Designing a nanobody against an acyl carrier protein

The target is an acyl carrier protein from Campylobacterales. The site is a mostly helical surface that mixes hydrophobic, polar and charged side chains.

Target sequence: MTREELIEQIEDILMIDIGTLDLDKPLSEYEDWDSMAHLSVFSLFDSSLQIKITTKSIREFKTARDILAKANL

Starting nanobody: EVQLVESGGRLVRTGGSLRLSCAASGYTSNIYTDGWFRQAPGKEREVVAAILYDSGETWYADSVKGRFTISRDNAKNTVYLQMNSLKPEDTAVYYCARLQPPPDSDDPDDYKLYWGQGTQVTVSS

Computed backbone of the complex, before any changes:
Amino acid sequence: MTREELIEQIEDILMIDIGTLDLDKPLSEYEDWDSMAHLSVFSLFDSSLQIKITTKSIREFKTARDILAKANL
Amino acid sequence: EVQLVESGGRLVRTGGSLRLSCAASGYTSNIYTDGWFRQAPGKEREVVAAILYDSGETWYADSVKGRFTISRDNAKNTVYLQMNSLKPEDTAVYYCARLQPPPDSDDPDDYKLYWGQGTQVTVSS
Repeated sequence: MTREELIEQIEDILMIDIGTLDLDKPLSEYEDWDSMAHLSVFSLFDSSLQIKITTKSIREFKTARDILAKANL
Repeated sequence: EVQLVESGGRLVRTGGSLRLSCAASGYTSNIYTDGWFRQAPGKEREVVAAILYDSGETWYADSVKGRFTISRDNAKNTVYLQMNSLKPEDTAVYYCARLQPPPDSDDPDDYKLYWGQGTQVTVSS
């Protein structure tokens, strides 16, 4: 998975338009950063990226840049 | 060990209905969320519906809202997905998922996502 593909997946999870993700905006400021989004990110890492994360990892993500960093992208 | 087994997937016609079941067995403690995911050929696995264990609050993907209903029977340790008004676009392997602590975890913040093997749903036109 490329960096651009991951960004598009995060935009879909947050239910925002393609190309509109602000990597430095706090995730808590996105209306749709909720339990479903957390599950979707968890699923993305587990099945698509094959990187094991925990709920602690999810809680430590403050921005989308943190998600990209955990994915090594 | 936590085990999830899906059942109920089959071929149905457009406009049809189908109910999927997910029986959970093994260690159960502090369940956080149960959910249903699906994966169509050539696509990423996506969340379809989720239910928060303590409150029973539910969430649905926009593509299924109003057509699908997630529910839980705690006595049977079983989660359901009722699918109505099915469309060819709903064709996928459906997975149930559970977020809970692993057995004998030393870390109370160490939640793991458990998956079933999946059940195939095919909606014909």

On the target, the site includes hydrophobic Met36, Leu39 and Phe42, polar Ser43 and Thr55, acidic Asp46, and basic Lys52, Lys56 and Arg59. Numbering runs sequentially along each chain, not by an antibody scheme. Every swap is in the nanobody, and each variant is built on and compared with the running best. All structures and outcomes here are model predictions, untested by experiment.

The first variant, Tyr32Glu in CDR1, is predicted to improve binding and becomes the running best. The starting design has no reliable placement on the target, while this one settles into a pose. Glu32 only grazes the target's Thr55, so its contacts don't explain the gain.

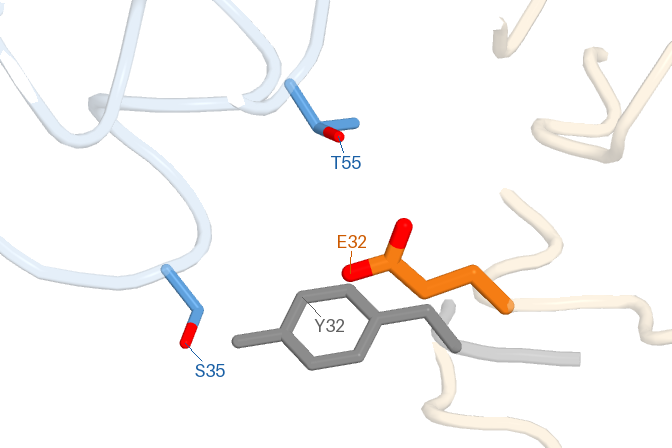
Tyr32Glu near the target's Ser35 and Thr55, with the old side chain gray, the new one orange and target residues blue. Dashes in these pictures mark polar contacts in a single prediction; the text goes by what most predictions agree on, which may be fewer bonds.

Combining Trp59Tyr, Leu99Phe, Asp109Ser and Leu113Asp is strongly disfavored by the calculation, and no dependable pose remains. In the running best, Trp59 rests on the target's Met36, Leu99 on its Phe42, and Leu113 on its Leu39, Phe42 and Ser43, while Asp109 pairs with its Arg59. Putting a carboxylate on that greasy patch is one plausible cost among several.

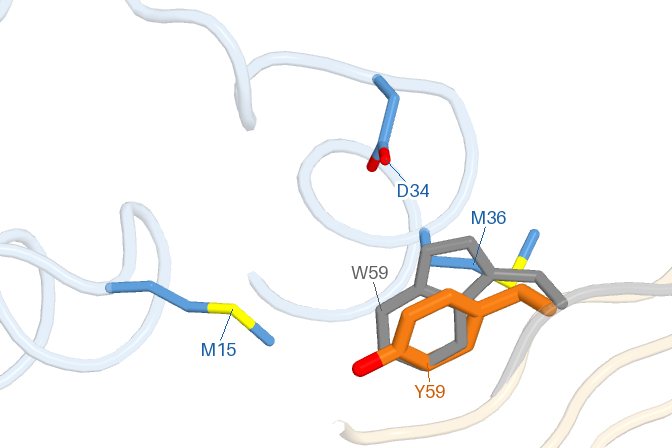
Trp59Tyr laid onto the earlier pose, with the target's Met15, Asp34 and Met36.

Asp109Gln alone is predicted to impair binding. Besides its salt bridge to the target's Arg59, this CDR3 aspartate lies against target Lys56 and hydrogen-bonds through its backbone to target Thr55. With the longer, neutral glutamine the pose becomes uncertain, suggesting that charge, length or both matter here.

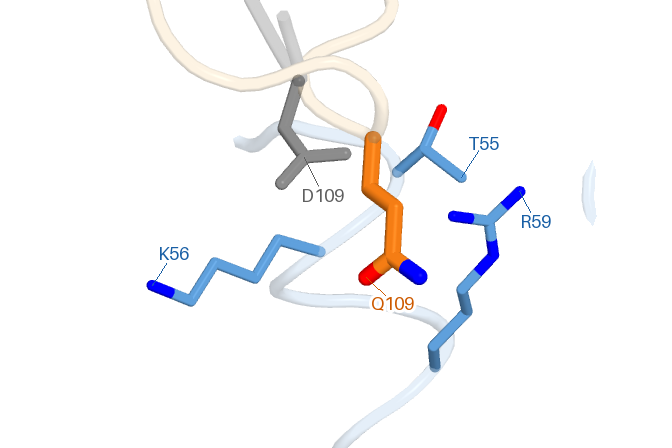
Asp109Gln with the target's Thr55, Lys56 and Arg59.

The calculation disfavors Trp59Asn, Leu99Val, Asp110Trp and Leu113Trp together. These swaps remove the acid that pairs with the target's Lys52 and resize both side chains on its Phe42. Tryptophan may be too bulky at 113, but there is no clear pose to check.

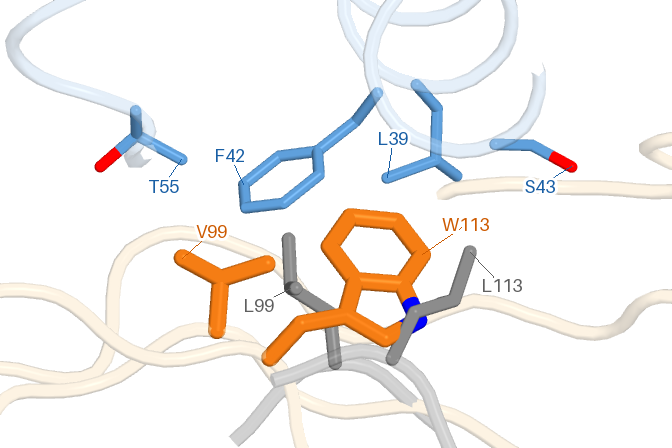
Leu113Trp and Leu99Val with the target's Leu39, Phe42, Ser43 and Thr55.

A variant with Thr33Ser, Leu99Ala and Tyr111Leu is predicted to diminish binding. Thr33 only brushes the target's Leu39, whereas Leu99 covers its Phe42 and Tyr111 its Thr55. All three side chains shrink, so lost packing may be why the placement becomes unreliable.

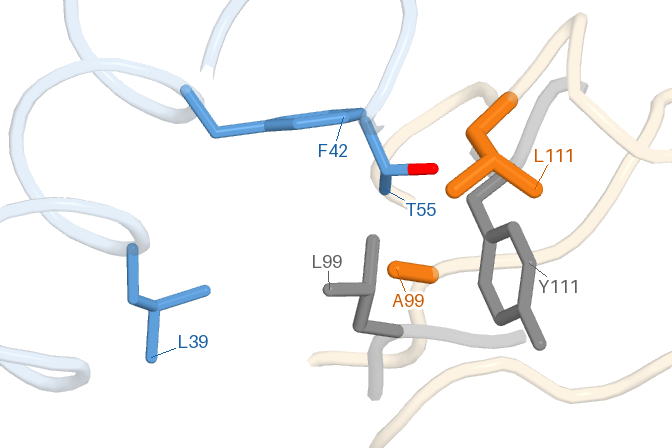
Tyr111Leu and Leu99Ala with the target's Leu39, Phe42 and Thr55.

Thr33Ile with Asp109Tyr and Asp110Glu is disfavored by the calculation, leaving the pose unresolved. Glu110 keeps a charge suited to the target's Lys52, but Tyr109 cannot form the salt bridge to its Arg59, making that swap a reasonable suspect.

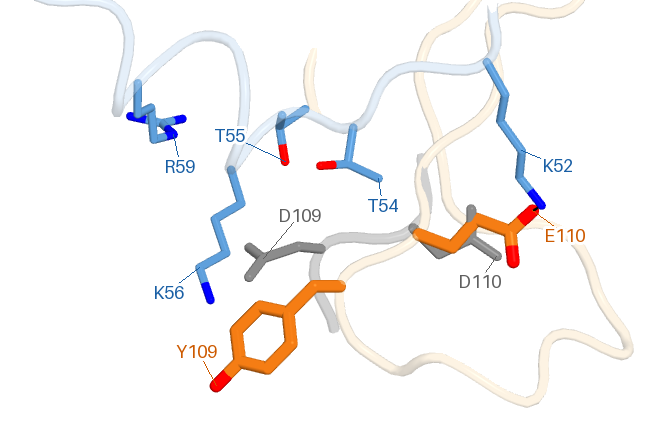
Asp109Tyr and Asp110Glu with the target's Lys52, Thr55, Lys56 and Arg59.

Ala50Gly in CDR2 leaves predicted binding about the same and is not kept. Alanine's contact with the target's Met36 goes, as does the one between nanobody Glu44 and target Gln9. Neither seems to contribute much.

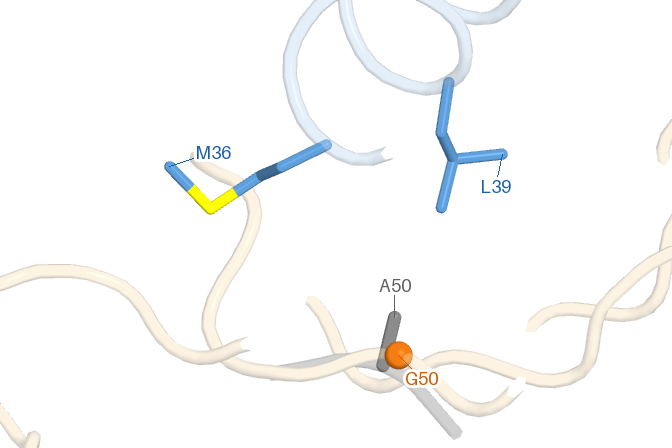
Ala50Gly with the target's Met36 and Leu39.

Together, Leu99Phe, Asp110Ser and Tyr111Trp are predicted to impair binding severely. Serine gives up the charge pairing with the target's Lys52, and bigger side chains may crowd its Phe42 and Thr55. Without a trustworthy pose, crowding is only a guess.

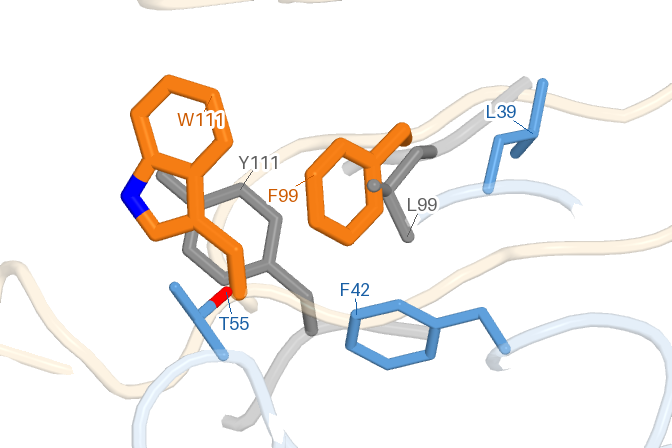
Tyr111Trp and Leu99Phe with the target's Leu39, Phe42 and Thr55.

The set Trp59Leu, Asp109Leu and Leu113Asn is predicted to diminish binding, and no definite pose emerges. The chemistry looks mismatched twice: a hydrocarbon replaces the acid facing the target's Arg59, and a polar amide replaces the leucine on its Leu39 and Phe42.

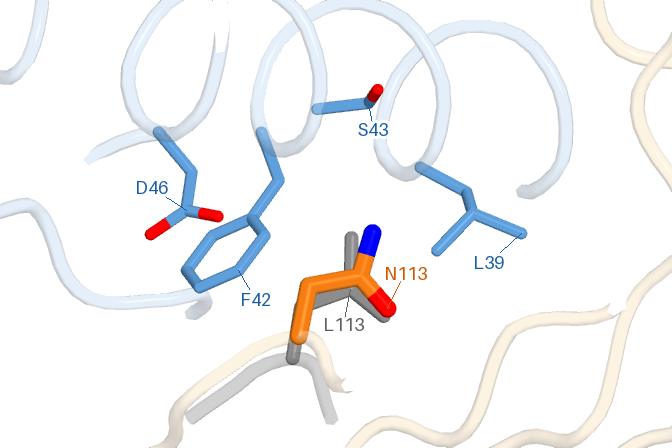
Leu113Asn with the target's Leu39, Phe42, Ser43 and Asp46.

Ala50Tyr, Asp109Tyr and Tyr111Met are jointly disfavored by the calculation. The acid facing the target's Arg59 and the ring on its Thr55 both go, and a large ring replaces the methyl beside its Met36. Any of these could explain why the pose turns doubtful.

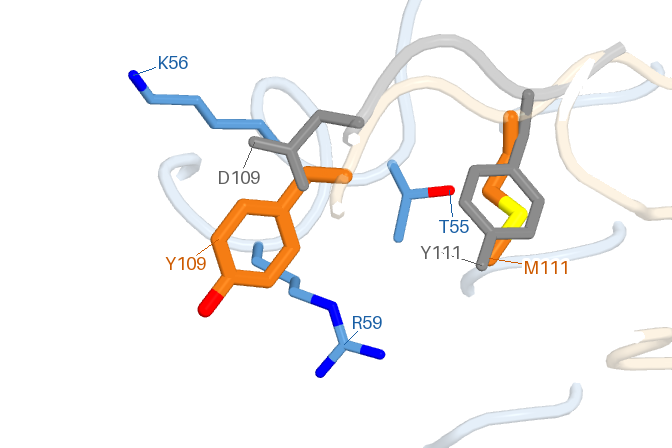
Asp109Tyr and Tyr111Met with the target's Thr55, Lys56 and Arg59.

Making Ala50Val, Asp110Lys and Leu113Gly at once is predicted to diminish binding sharply, with no settled placement. Lys110 might repel the target's Lys52, while glycine leaves nothing to cover its Phe42 and may loosen CDR3.

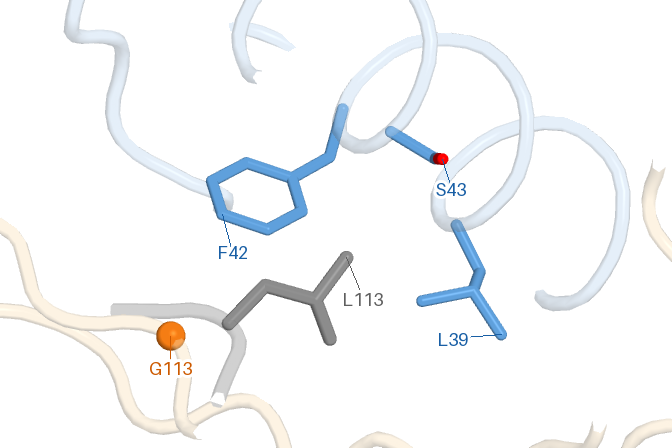
Leu113Gly with the target's Leu39, Phe42 and Ser43.

The calculation strongly disfavors Ala50Val with Asp109Tyr and Leu113Asp, and cannot place the variant reliably. Losing the partner for the target's Arg59 while putting a charge against its Leu39 and Phe42 probably compounds the damage.

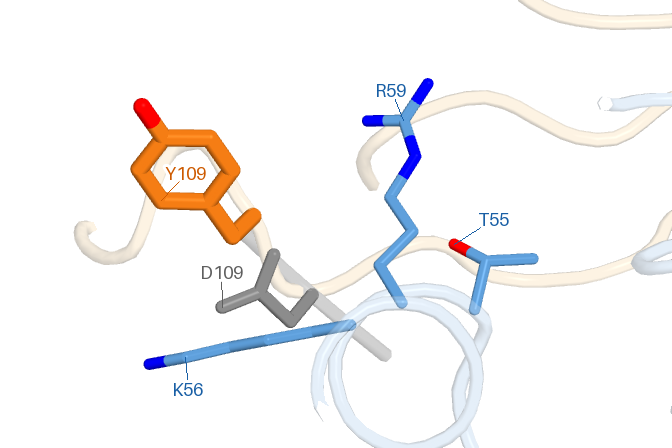
Asp109Tyr with the target's Thr55, Lys56 and Arg59.

Ser29Tyr, Ile31Val, Pro108Asp and Lys112Gln together are predicted to boost binding, and all four carry forward. None of the old residues holds a lasting contact. Now Gln112 lies against the target's Lys52 and Asp108 skims its Thr55, while 29 and 31 stay unengaged. Nanobody Asp109 and Tyr111 gain main-chain hydrogen bonds with target Lys56 and Thr55, respectively, and Leu99 also reaches that threonine.

Meanwhile, nanobody Glu46 is no longer near the like-charged target Asp12, nanobody Asp62 leaves target Met15, and Asp110 loses its salt bridge to target Lys52, which thus appears dispensable. Removing a positive charge near that lysine may help CDR3 settle, though no swap is isolated.

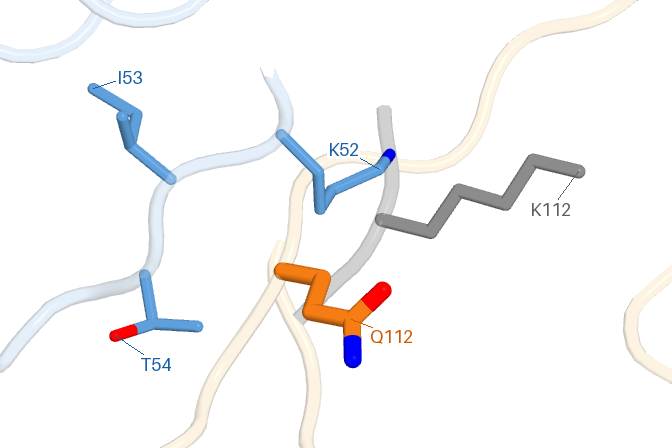
Lys112Gln with the target's Lys52, Ile53 and Thr54.

With Thr33Tyr, Ala50Val, Tyr111Leu and Leu113Val, predicted binding is essentially unchanged, so the running best stands. Tyr33 hydrogen-bonds to the target's Ser35, Val50 meets its Met36 and Leu39, and Val113 still covers its Phe42. Leu111 keeps the backbone bonds to target Thr55 but not the ring's packing. Nanobody Arg45 gains a salt bridge to target Asp46, and Asp110 gains hydrogen bonds to target Thr54 and Lys56, but Asp109 lets go of target Lys56 and Arg59. Gains and losses seem to cancel.

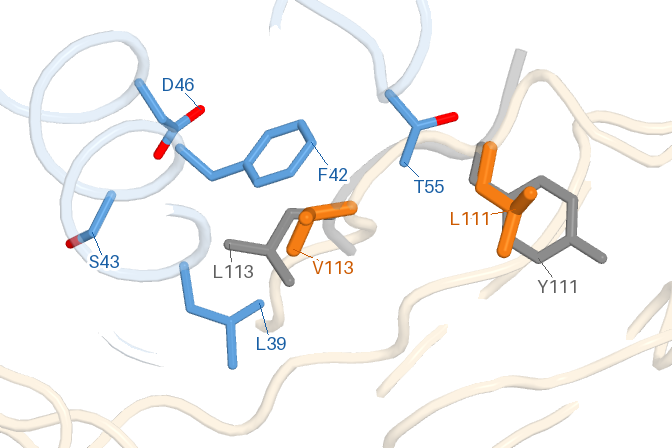
Tyr111Leu and Leu113Val with the target's Leu39, Phe42, Ser43 and Thr55.

Thr33Leu alone is favored by the calculation and joins the running best. Where threonine hardly reaches the target's Leu39, leucine sits against it, and nanobody Leu113 gains a backbone hydrogen bond to target Lys52. A longer nonpolar side chain plausibly covers this hydrophobic spot better.

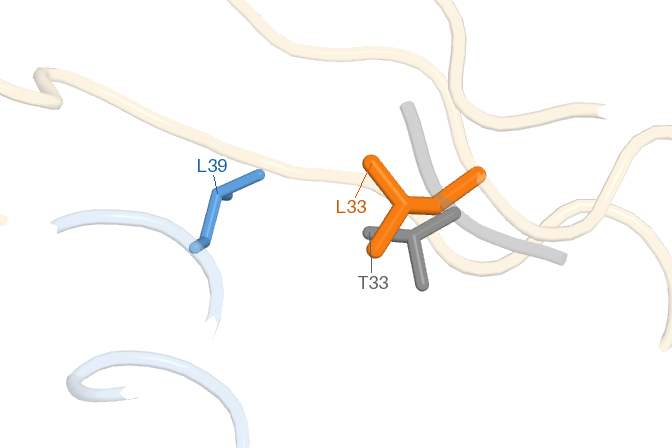
Thr33Leu with the target's Leu39.

A variant carrying Leu99Met, Asp108Ser, Asp109Thr and Gln112Arg is predicted to impair binding greatly. Met99 makes only glancing contact with the target's Phe42 and Thr55. Thr109 keeps a backbone bond to target Thr55 but loses target Lys56 and Arg59, and Arg112 puts a positive charge beside target Lys52. Position 108 has no stable contact either way. Nanobody Leu113 loses its bond to target Lys52 while gaining target Ser43, and nanobody Trp115 stops packing against target Asp46. A more positive CDR3 probably suits this basic stretch poorly.

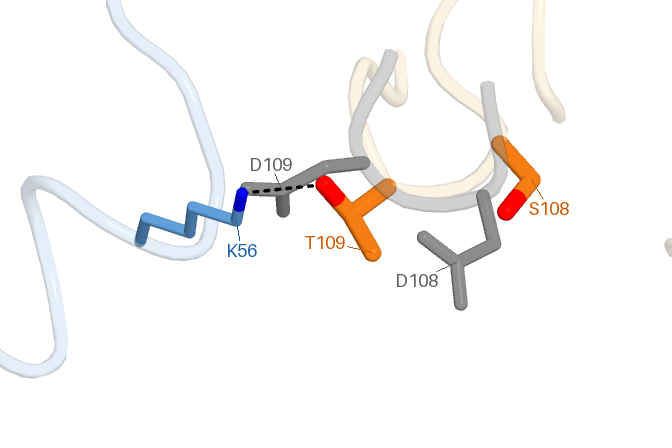
Asp109Thr and Asp108Ser with the target's Lys56, the old binder laid onto the new pose.

Combining Asn30Arg, Ser55Asn and Trp59Val is predicted to improve binding, giving a new running best. Nanobody positions 30 and 55 have no consistent contact before or after, and Val59 rests on the target's Met36 as tryptophan does. The compact valine may fit more easily, but the contacts don't account for the gain.

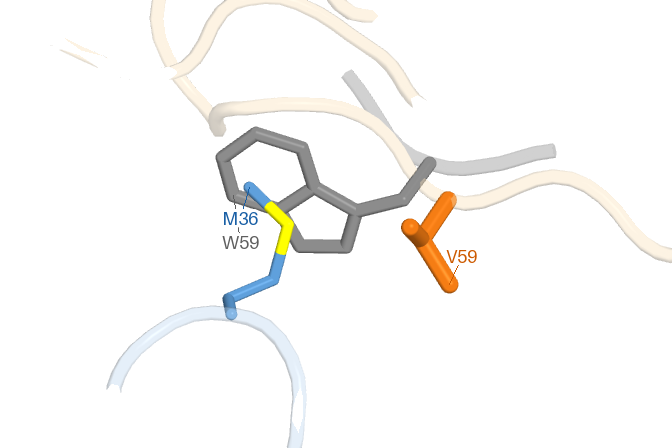
Trp59Val with the target's Met36.

Leu52Arg, Val59Trp and Gln112Glu together are heavily disfavored by the calculation. Nanobody position 52 stays unengaged, Trp59 touches the target's Ser35 as well as its Met36, and nanobody Glu44 loses its packing against target Gln9. Glu112 lies against target Lys52 and Thr54 without forming a salt bridge. These modest changes don't explain so large a drop.

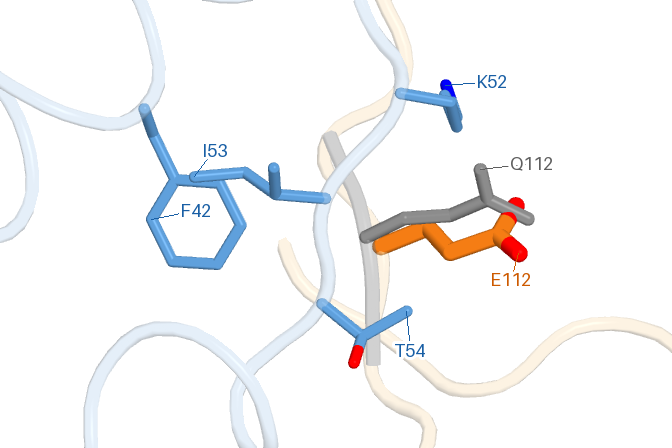
Gln112Glu with the target's Phe42, Lys52, Ile53 and Thr54.

The best design overall carries Ser29Tyr, Asn30Arg, Ile31Val, Tyr32Glu, Thr33Leu, Ser55Asn, Trp59Val, Pro108Asp and Lys112Gln. It has a confidently modelled interface and is predicted to bind far better than the start.

Final nanobody: EVQLVESGGRLVRTGGSLRLSCAASGYTYRVELDGWFRQAPGKEREVVAAILYDNGETVYADSVKGRFTISRDNAKNTVYLQMNSLKPEDTAVYYCARLQPPPDSDDDDDYQLYWGQGTQVTVSS

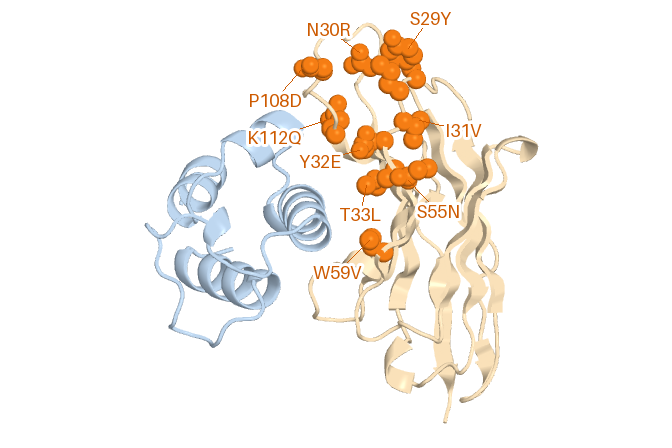
The final complex, with the target pale blue, the nanobody pale orange and side chains that differ from the start as orange spheres.

The predictions favor aliphatic cover for the target's hydrophobic patch: nanobody Leu33 on its Leu39, Val59 on its Met36, and Leu99 and Leu113 on its Phe42. The framework extends this surface, with Phe37 and Val47 on target Leu39, and hydrogen bonds from Glu44, the Arg45 backbone and Trp115 to target Ser48, Ser43 and Asp46, respectively.

Along the target's basic stretch, they favor aspartate at nanobody 109 for target Arg59, neutral glutamine at 112 beside target Lys52, and backbone hydrogen bonds from 109, 111 and 113 to target Lys56, Thr55 and Lys52. Every variant replacing Asp109 or Leu99 is disfavored, as is every one putting a polar residue, glycine or tryptophan at 113, or a positive charge at 110 or 112. Those are the swaps to avoid, though only at 109 does a single swap support the warning.